A nanobody against an HPr family phosphocarrier protein

A surface crowded with glutamates poses a particular problem of recognition. Carboxylates are well hydrated, and a binder that covers them must replace the lost water with hydrogen bonds or opposite charges, while fitting the nonpolar groups between them. The target here, an HPr family phosphocarrier protein from Gracilibacillus, presents such a surface, mostly on helices. The binder is a nanobody of 118 residues.

Target sequence: MKEILSKNITIEGKLTIKEILTLYQYEKSYEGNILLLANHEIVHLNQITNLVSFFLTYHQMNEIKVVVEGTEVQKTMEEIEECLQGHWNEVAGNLI

Starting nanobody: QVQLQESGGGLVQAGGSLRLSCAASGYTLSTGPNGWYRQAPGKEREFVAAILKSGRIGYADSVKGRFTISRDNAKNTVYLQMNSLKPEDTAVYYCAARSEGRRTYQYWGQGTQVTVSS

Co-folded model of the target and the binder:
């Protein structure tokens, strides 16, 4: 069953390269689509170069809209939000 | 006012087990990450285990397979089950919590002493 969920978030600080890679790896294992929208741009999590470029220019006061399409969208949104806030730094070794 | 209170520490022989508890008041633990840290005499505080809002769990390499973190949302309490204890696990153990939007831990307990004798 495919569902769509979107949520606006504000990220405290800047993501590290490790955090960006963790987000990329999460998308590769997800059965669905995850997009970030900000400042009239759509950022696809499946292309690491675009992802890195987006977060290099991100200001911490900007809102980012996260769009999740697929299965278990509530759980997936929660986990993406955790990644974006750097919470997975202590648990990253548990990613597939 | 937020308070985190650790309990369950003590003296135990190597190979033994202890279960630490961290009860929170004034803050709902399930709204963000919770963690356990430890500090041995003369050393920096080090990460032991964390449980995220989503329920994802991580451990320091030195404790994997021996320690288990869990959370009881109804009791607003996080636990650390410590098995196969070694003398090098001797430390003050602290629980910590942070809200979903924070990158650093905001709230810390006062710590509980764990001493593992050889």
């Amino acid at each position: 069953m495919k569902e769509i969920l979107s949520k606006n978030i504000t990220i405290e600080g800047k993501l590290t390269i490790k955090e960006i890679l963790t987000l990329y790896q999460y998308e590769k294992s997800y059965e669905g689509n995850i997009l970030l929208l900000a400042n009239h741009e759509i950022v696809h999590l499946n292309q690491i170069t675009n992802l890195v470029s987006f977060f290099l220019t991100y200001h911490q006061m900007n809102e980012i809209k996260v769009v999740v399409e697929g299965t278990e969208v509530q759980k997936t949104m929660e986990e993406i939000e955790e990644c974006l806030q750097g919470h997975w730094n202590e648990v990253a070794g548990n990613l597939i | 006012q937020v308070q985190l209170q650790e309990s369950g520490g003590g003296l135990v022989q190597a190979g033994g087990s202890l279960r630490l508890s961290c009860a929170a008041s004034g803050y709902t633990l399930s709204t963000g990450p919770n963690g356990w840290y430890r500090q041995a005499p003369g050393k920096e505080r080090e990460f032991v285990a964390a449980i995220l809002k989503s329920g994802r769990i991580g451990y320091a390499d030195s404790v994997k397979g021996r320690f288990t973190i869990s959370r009881d949302n109804a009791k607003n309490t996080v636990y650390l089950q410590m098995n196969s204890l070694k003398p090098e696990d001797t430390a003050v153990y602290y629980c910590a919590a942070r809200s979903e939007g924070r990158r650093t831990y905001q709230y810390w307990g006062q710590g509980t002493q764990v001493t593992v004798s050889s």

Every structure and effect described here comes from computation, and none has been confirmed by experiment. Numbering runs sequentially along each chain and follows no antibody scheme. All mutations are in the nanobody, and each step is made on the running best and compared with it.

At the start, the nanobody's CDR1 rests on the target's H87, CDR2 lies along E78, E79 and E82, and CDR3 reaches E12 and E19. Framework residues Y37 and F47 meet the target's E90.

The first step is G58->W, and the mutant looks like a step backward in predicted binding. G58, in CDR2, only grazes the target's E90 and V91. With tryptophan there, no reliable pose emerges, which may mean that the indole has no room in this arrangement of the interface.

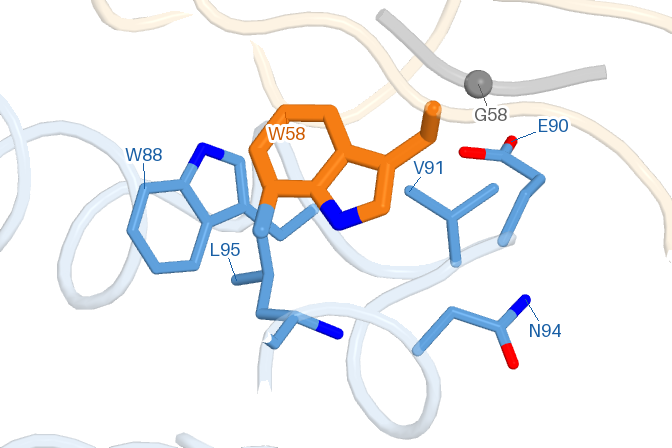
G58->W near the target's E90, V91 and N94, with the old side chain gray, the new one orange and target residues blue. In every panel, a dashed line is a polar contact in that particular model; the text goes by what most predictions agree on, which may be fewer bonds.

For L52->Y + S99->R + R103->I + Y105->Q, predicted affinity falls steeply. The variant cannot be placed with confidence, so only the old contacts are informative. L52 packs against the target's E82, H87, W88 and V91, S99 brushes H87, and Y105 hydrogen bonds to E90. R103 pairs with the target's E19 and bonds to the backbone of E12 and L84, work that an isoleucine side chain cannot do. That loss is one plausible cause among several.

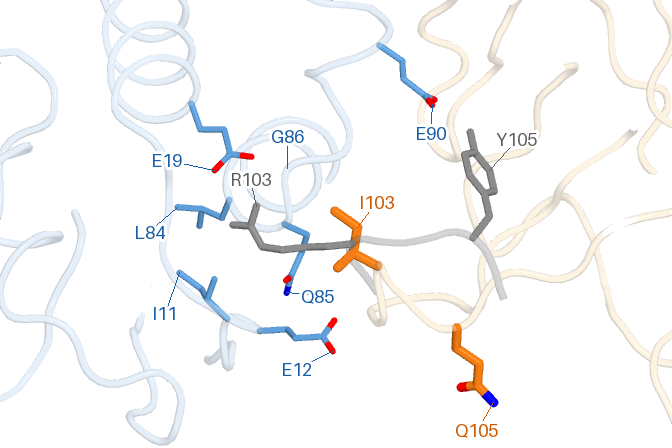
R103->I and Y105->Q laid onto the earlier pose, near the target's E12, E19, L84 and E90.

The G101->H variant is predicted to bind about as strongly as the starting design, which is retained. Glycine at this CDR3 position skims the target's E12 and Q85, and histidine merely adds a glancing contact with E81. The position seems to have space for a ring but little use for it.

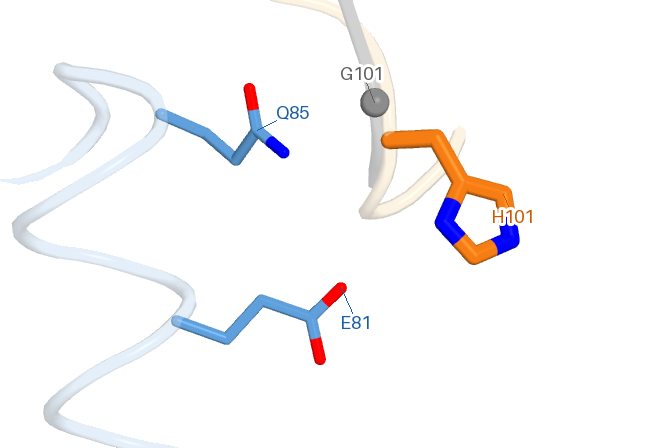
G101->H beside the target's E81 and Q85.

According to the model, P33->R likely diminishes binding a great deal. The CDR1 proline packs on the target's H87, and the arginine variant has no dependable pose. Positive charge alone is evidently not enough. The nanobody's R98 already occupies H87 and E90, so another arginine may crowd that spot.

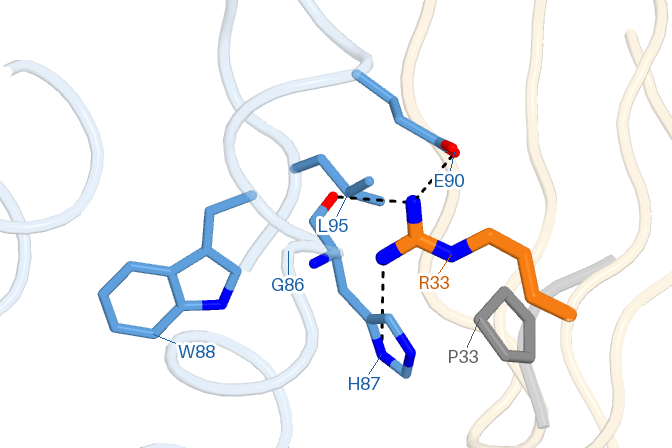
P33->R near the target's H87, W88 and E90.

With A50->I + R102->K + R103->N, predicted binding suffers badly, and the pose is unresolved. A50, in CDR2, sits against the target's E90, where isoleucine needs more space. R102 bonds to the target's H87 through its backbone, which lysine could in principle preserve. Asparagine at 103 is short and neutral and cannot keep the salt bridge to the target's E19. The separate effects are unknown.

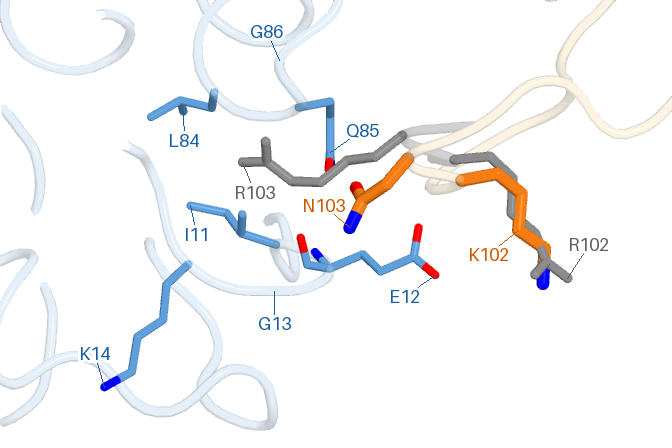
R103->N and R102->K laid onto the earlier pose, near the target's E12, L84 and Q85.

The P33->R + Y59->F + R98->K + G101->H mutant looks like an improvement in the prediction and becomes the running best. The pose shifts. R33 packs on the target's H87 as proline did and adds salt bridges to E82 and E90, while K98 stays on H87 without the old arginine's bridge to E90. F59 and H101 remain peripheral. The nanobody's S54 and R56 gain polar contacts with the target's E78, as A50 leaves E90 and L52 leaves H87 and W88.

Since P33->R fares so poorly alone, its effect depends on its companions. Lysine at 98 may free the target's E90 for R33, although no variant isolates that pair.

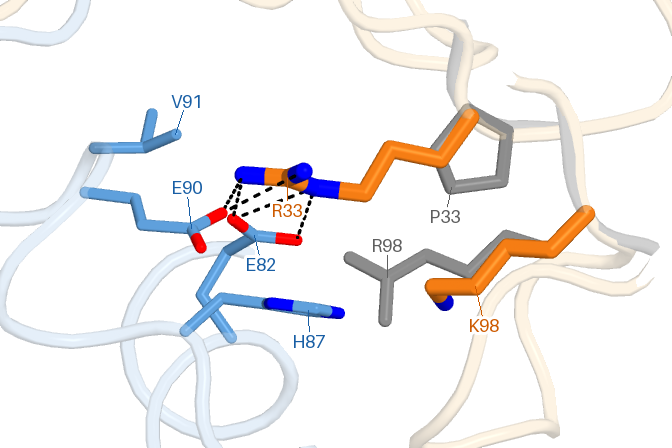
P33->R and R98->K by the target's E82, H87 and E90, with the old binder laid onto the new pose.

For R56->D + I57->T + G58->V + K98->Q, expected affinity drops far below the running best, and no trustworthy pose remains. R56 forms salt bridges with the target's E78 and E79, so aspartate would probably turn attraction into repulsion. The step also removes the charge of K98 beside the target's H87, and puts branched residues at 57, whose backbone bonds to the target's I96, and at the barely engaged 58.

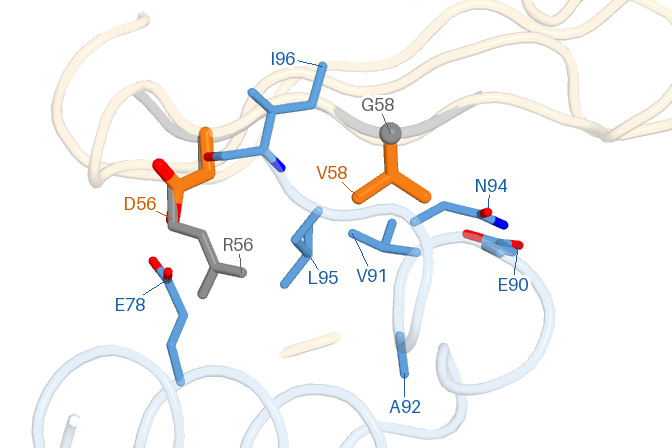
R56->D and G58->V laid onto the earlier pose, near the target's E78, V91 and N94.

The L52->Y + S54->Q + I57->V + G58->L variant probably binds much less strongly, by the computed ranking. L52 now lies against the target's E78 and E82, and S54 hydrogen bonds to E78. Apart from the trimming of I57, every mutation adds bulk to CDR2. Crowding is a reasonable guess, but there is no credible pose to confirm it.

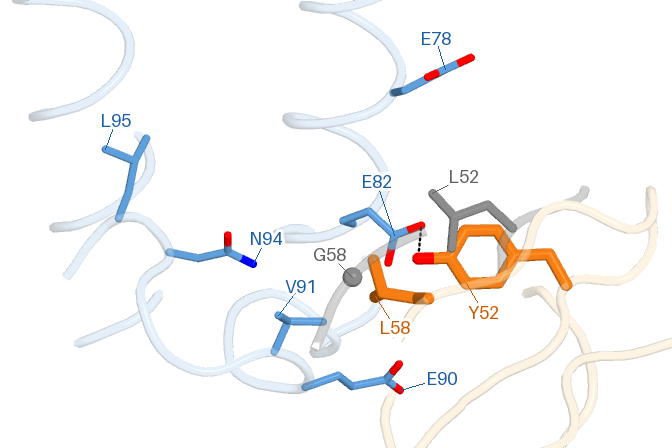
L52->Y and G58->L near the target's E78, E82 and V91.

The model suggests that A50->P + S54->D + F59->W greatly weakens binding, and it settles on no pose. Aspartate replaces a hydroxyl that bonds to the target's E78 with a like charge. A50 and F59 have only faint contacts, with the target's V91 and with E90 and N94 respectively, but proline could distort the nanobody's backbone and tryptophan could be too large.

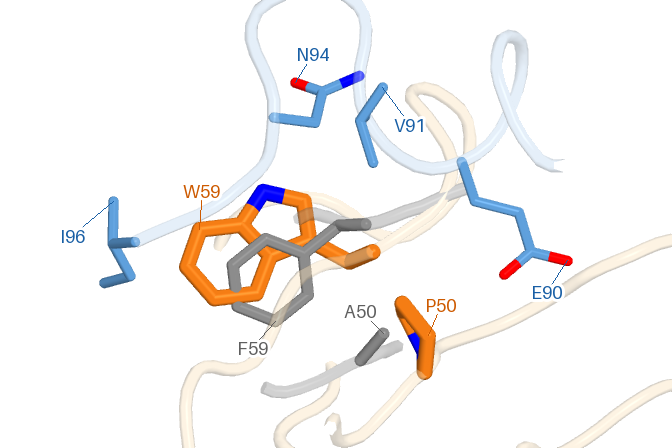
F59->W and A50->P near the target's E90, V91 and N94.

With K53->Y, predicted binding improves, and the mutation is carried forward. In the shifted pose, K53 of CDR2 has no stable partner, whereas tyrosine hydrogen bonds to the target's K7. A neutral hydroxyl can accept a bond from an ammonium group that would repel another lysine, which may explain the gain. It comes despite the loss of the salt bridge between the nanobody's R56 and the target's E79.

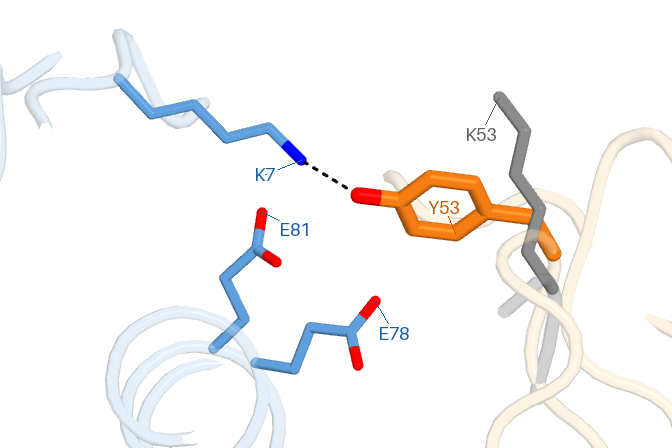
K53->Y near the target's K7, E78 and E81.

The L52->M mutant looks like a large step backward in modelled binding. Leucine packs on the target's E82 and L95. Methionine keeps both and adds E78, and the nanobody's H101 settles against the target's T10. These contacts do not explain the decline.

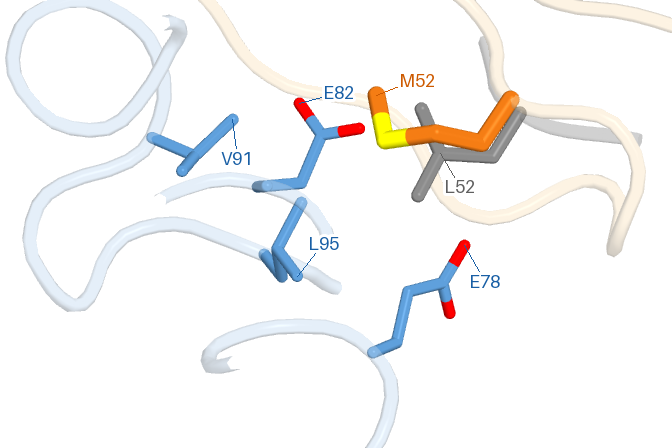
L52->M among the target's E78, E82 and L95.

For L52->S + Y53->R + I57->T + E100->R, computed affinity falls sharply, leaving the pose uncertain. Y53 and the CDR3 residue E100 both engage the target's K7, the latter by a salt bridge. Arginines there would face a positive charge, which may outweigh any relief of the repulsion between E100 and the target's E81. Serine also offers less packing surface than L52, while threonine need not disturb the backbone bond at 57.

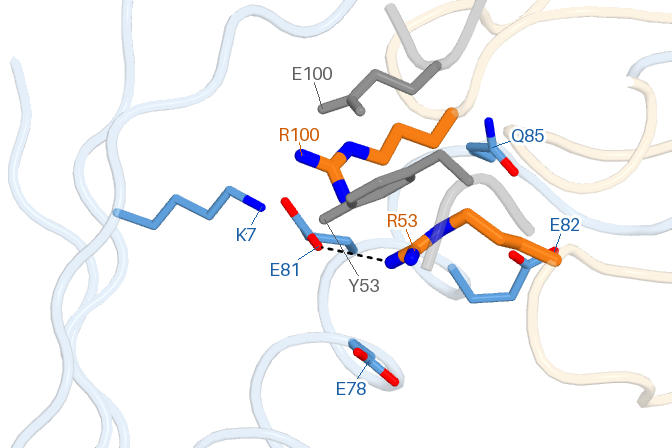
E100->R and Y53->R near the target's K7, E78 and E81.

The R33->K + R56->Y + F59->Y + R102->E variant is expected to bind far less strongly and has no convincing pose. Each replaced arginine pairs with target glutamate: R33 with E82 and E90, R56 with E78, and R102 by now with E12. Lysine keeps the charge without the broad guanidinium group, tyrosine removes it, and glutamate reverses it. Any of these could matter more than the hydroxyl restored at the lightly engaged position 59.

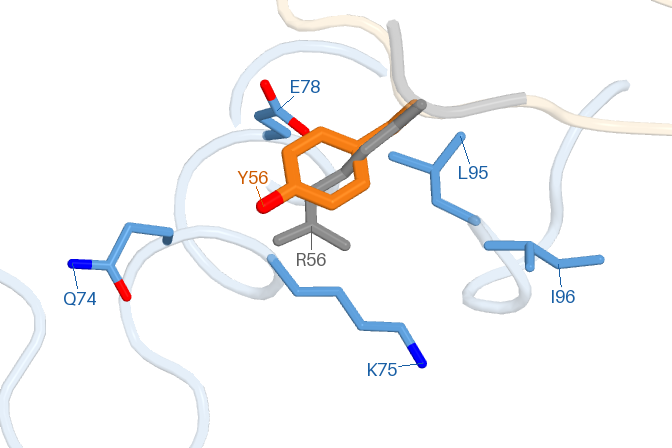
R56->Y laid onto the earlier pose, near the target's K75, E78 and I96.

By the model's account, L52->Y + S54->N + I57->M + K98->L likely impairs binding severely. Leucine cannot supply the hydrogen bond that K98 now makes to the target's H87. The CDR2 mutations alter residues that meet the target's E82, L95, E78 and I96. Tyrosine at 52 again accompanies an unresolved pose, but it is never tested alone.

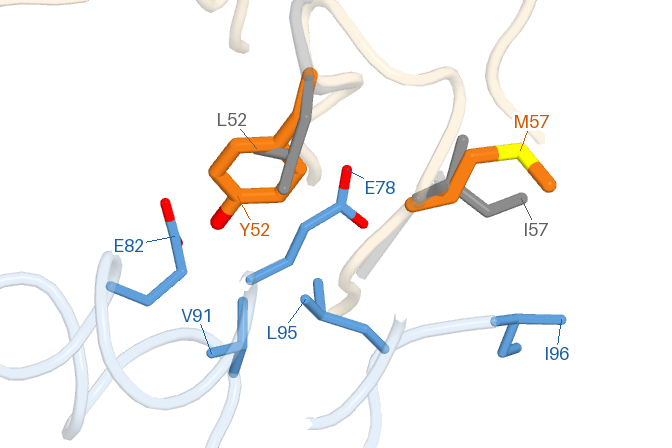
L52->Y and I57->M laid onto the earlier pose, near the target's E78, E82, L95 and I96.

With E100->F + R103->L + T104->N, binding is predicted to suffer heavily, and the complex cannot be modelled with assurance. T104 scarcely reaches the target's E12, but E100 and R103 form salt bridges with its K7 and E19. Nonpolar replacements would leave those charges unpaired, a likely cost for CDR3.

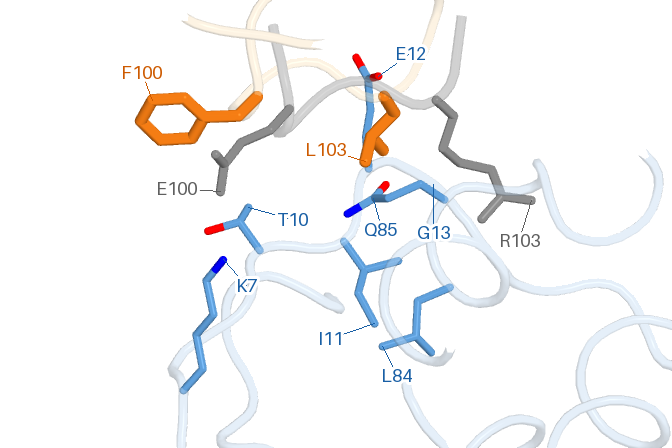
R103->L and E100->F laid onto the earlier pose, near the target's K7, E12 and Q85.

The L52->I + E100->S + Y105->D mutant looks much worse in the prediction, again without a firm pose. Serine gives up the salt bridge to the target's K7, and isoleucine reshapes the side chain lying on E82 and L95. Y105 now only brushes the target's H87, but aspartate brings negative charge toward an acidic surface. The blame cannot be apportioned.

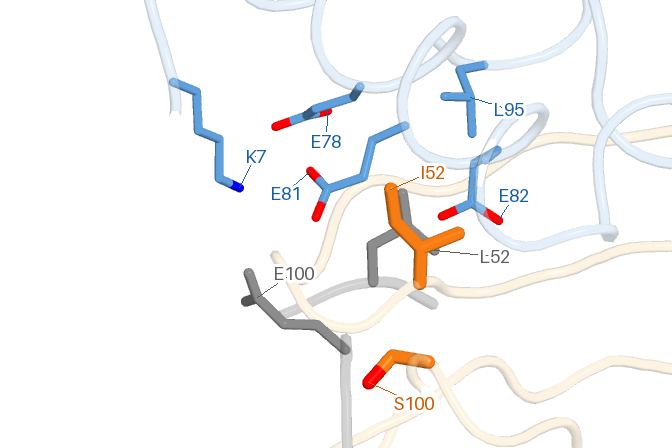
L52->I and E100->S near the target's K7, E82 and L95.

For R103->T, predicted affinity falls a long way, and the pose loses definition. This single mutation isolates an arginine that packs on the target's E12 and Q85, bonds to the L84 backbone and pairs with E19. Threonine has neither the reach nor the charge. The same inference fits the variants carrying isoleucine, asparagine or leucine here.

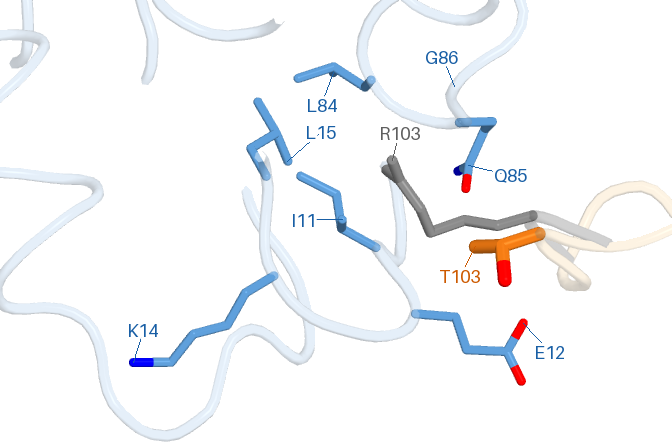
R103->T laid onto the earlier pose, near the target's E12, L84 and Q85.

The L52->M + I57->T + G58->W variant is predicted to bind much more strongly and becomes the running best. Where glycine hardly met the target, W58 packs on E82, V91 and N94 and hydrogen bonds to E82, as suits a broad ring with an NH donor. M52 lies on the target's E78 and E82 and leaves L95, while T57 gives up the backbone bond to I96 and only brushes N94. The nanobody's Y53 gains packing on the target's E81, and R56 trades I96 for E79 and the K75 backbone. R103 loses its backbone bond to the target's E12.

Both L52->M and G58->W rank lower when tried alone, the latter on the starting design. The new contacts suggest that CDR2 repacks as a unit, but no single mutation can claim the gain.

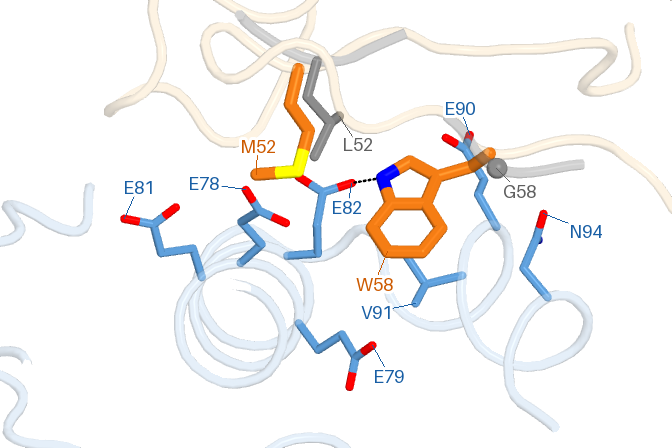
G58->W and L52->M among the target's E78, E82, V91 and N94.

This design is the best overall, with a confidently modelled interface and predicted binding far better than at the start. It carries P33->R + L52->M + K53->Y + I57->T + G58->W + Y59->F + R98->K + G101->H.

Final nanobody: QVQLQESGGGLVQAGGSLRLSCAASGYTLSTGRNGWYRQAPGKEREFVAAIMYSGRTWFADSVKGRFTISRDNAKNTVYLQMNSLKPEDTAVYYCAAKSEHRRTYQYWGQGTQVTVSS

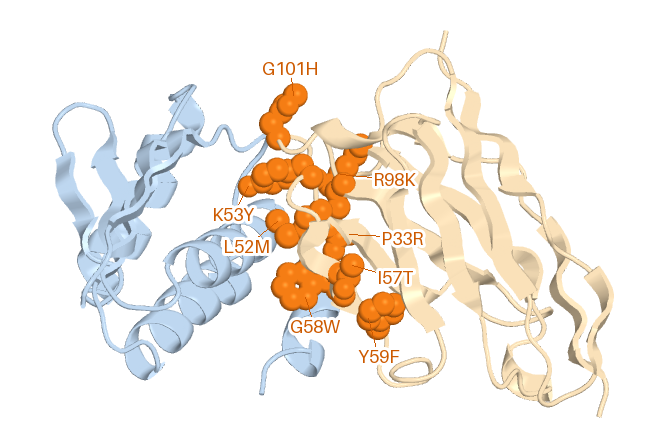
The final complex, with the target pale blue, the binder pale orange and side chains that differ from the start as orange spheres.

For this target, the predictions favor arginines placed against particular glutamates: R33 for E82 and E90, R56 for E78 and E79, R102 for E12, and R103 for E19. The evidence is most direct for R103, and R33 is favored only in a combination that includes K98, which bonds to the target's H87. Neutral donors complete the pattern, with S54 on the target's E78 and framework Y37 on E90, beside F47. The target's K7 calls for acceptors, supplied by Y53 and E100. The patch formed by its E82, V91 and N94 suits tryptophan at 58 when M52 and T57 accompany it.

The predictions disfavor shortening R103 and, less certainly because the mutations come in groups, acids at 54, 56 or 102 and positive charges facing the target's K7. They also caution against judging positions 33, 52 and 58 one at a time, since the value of a side chain there appears to depend on its neighbours.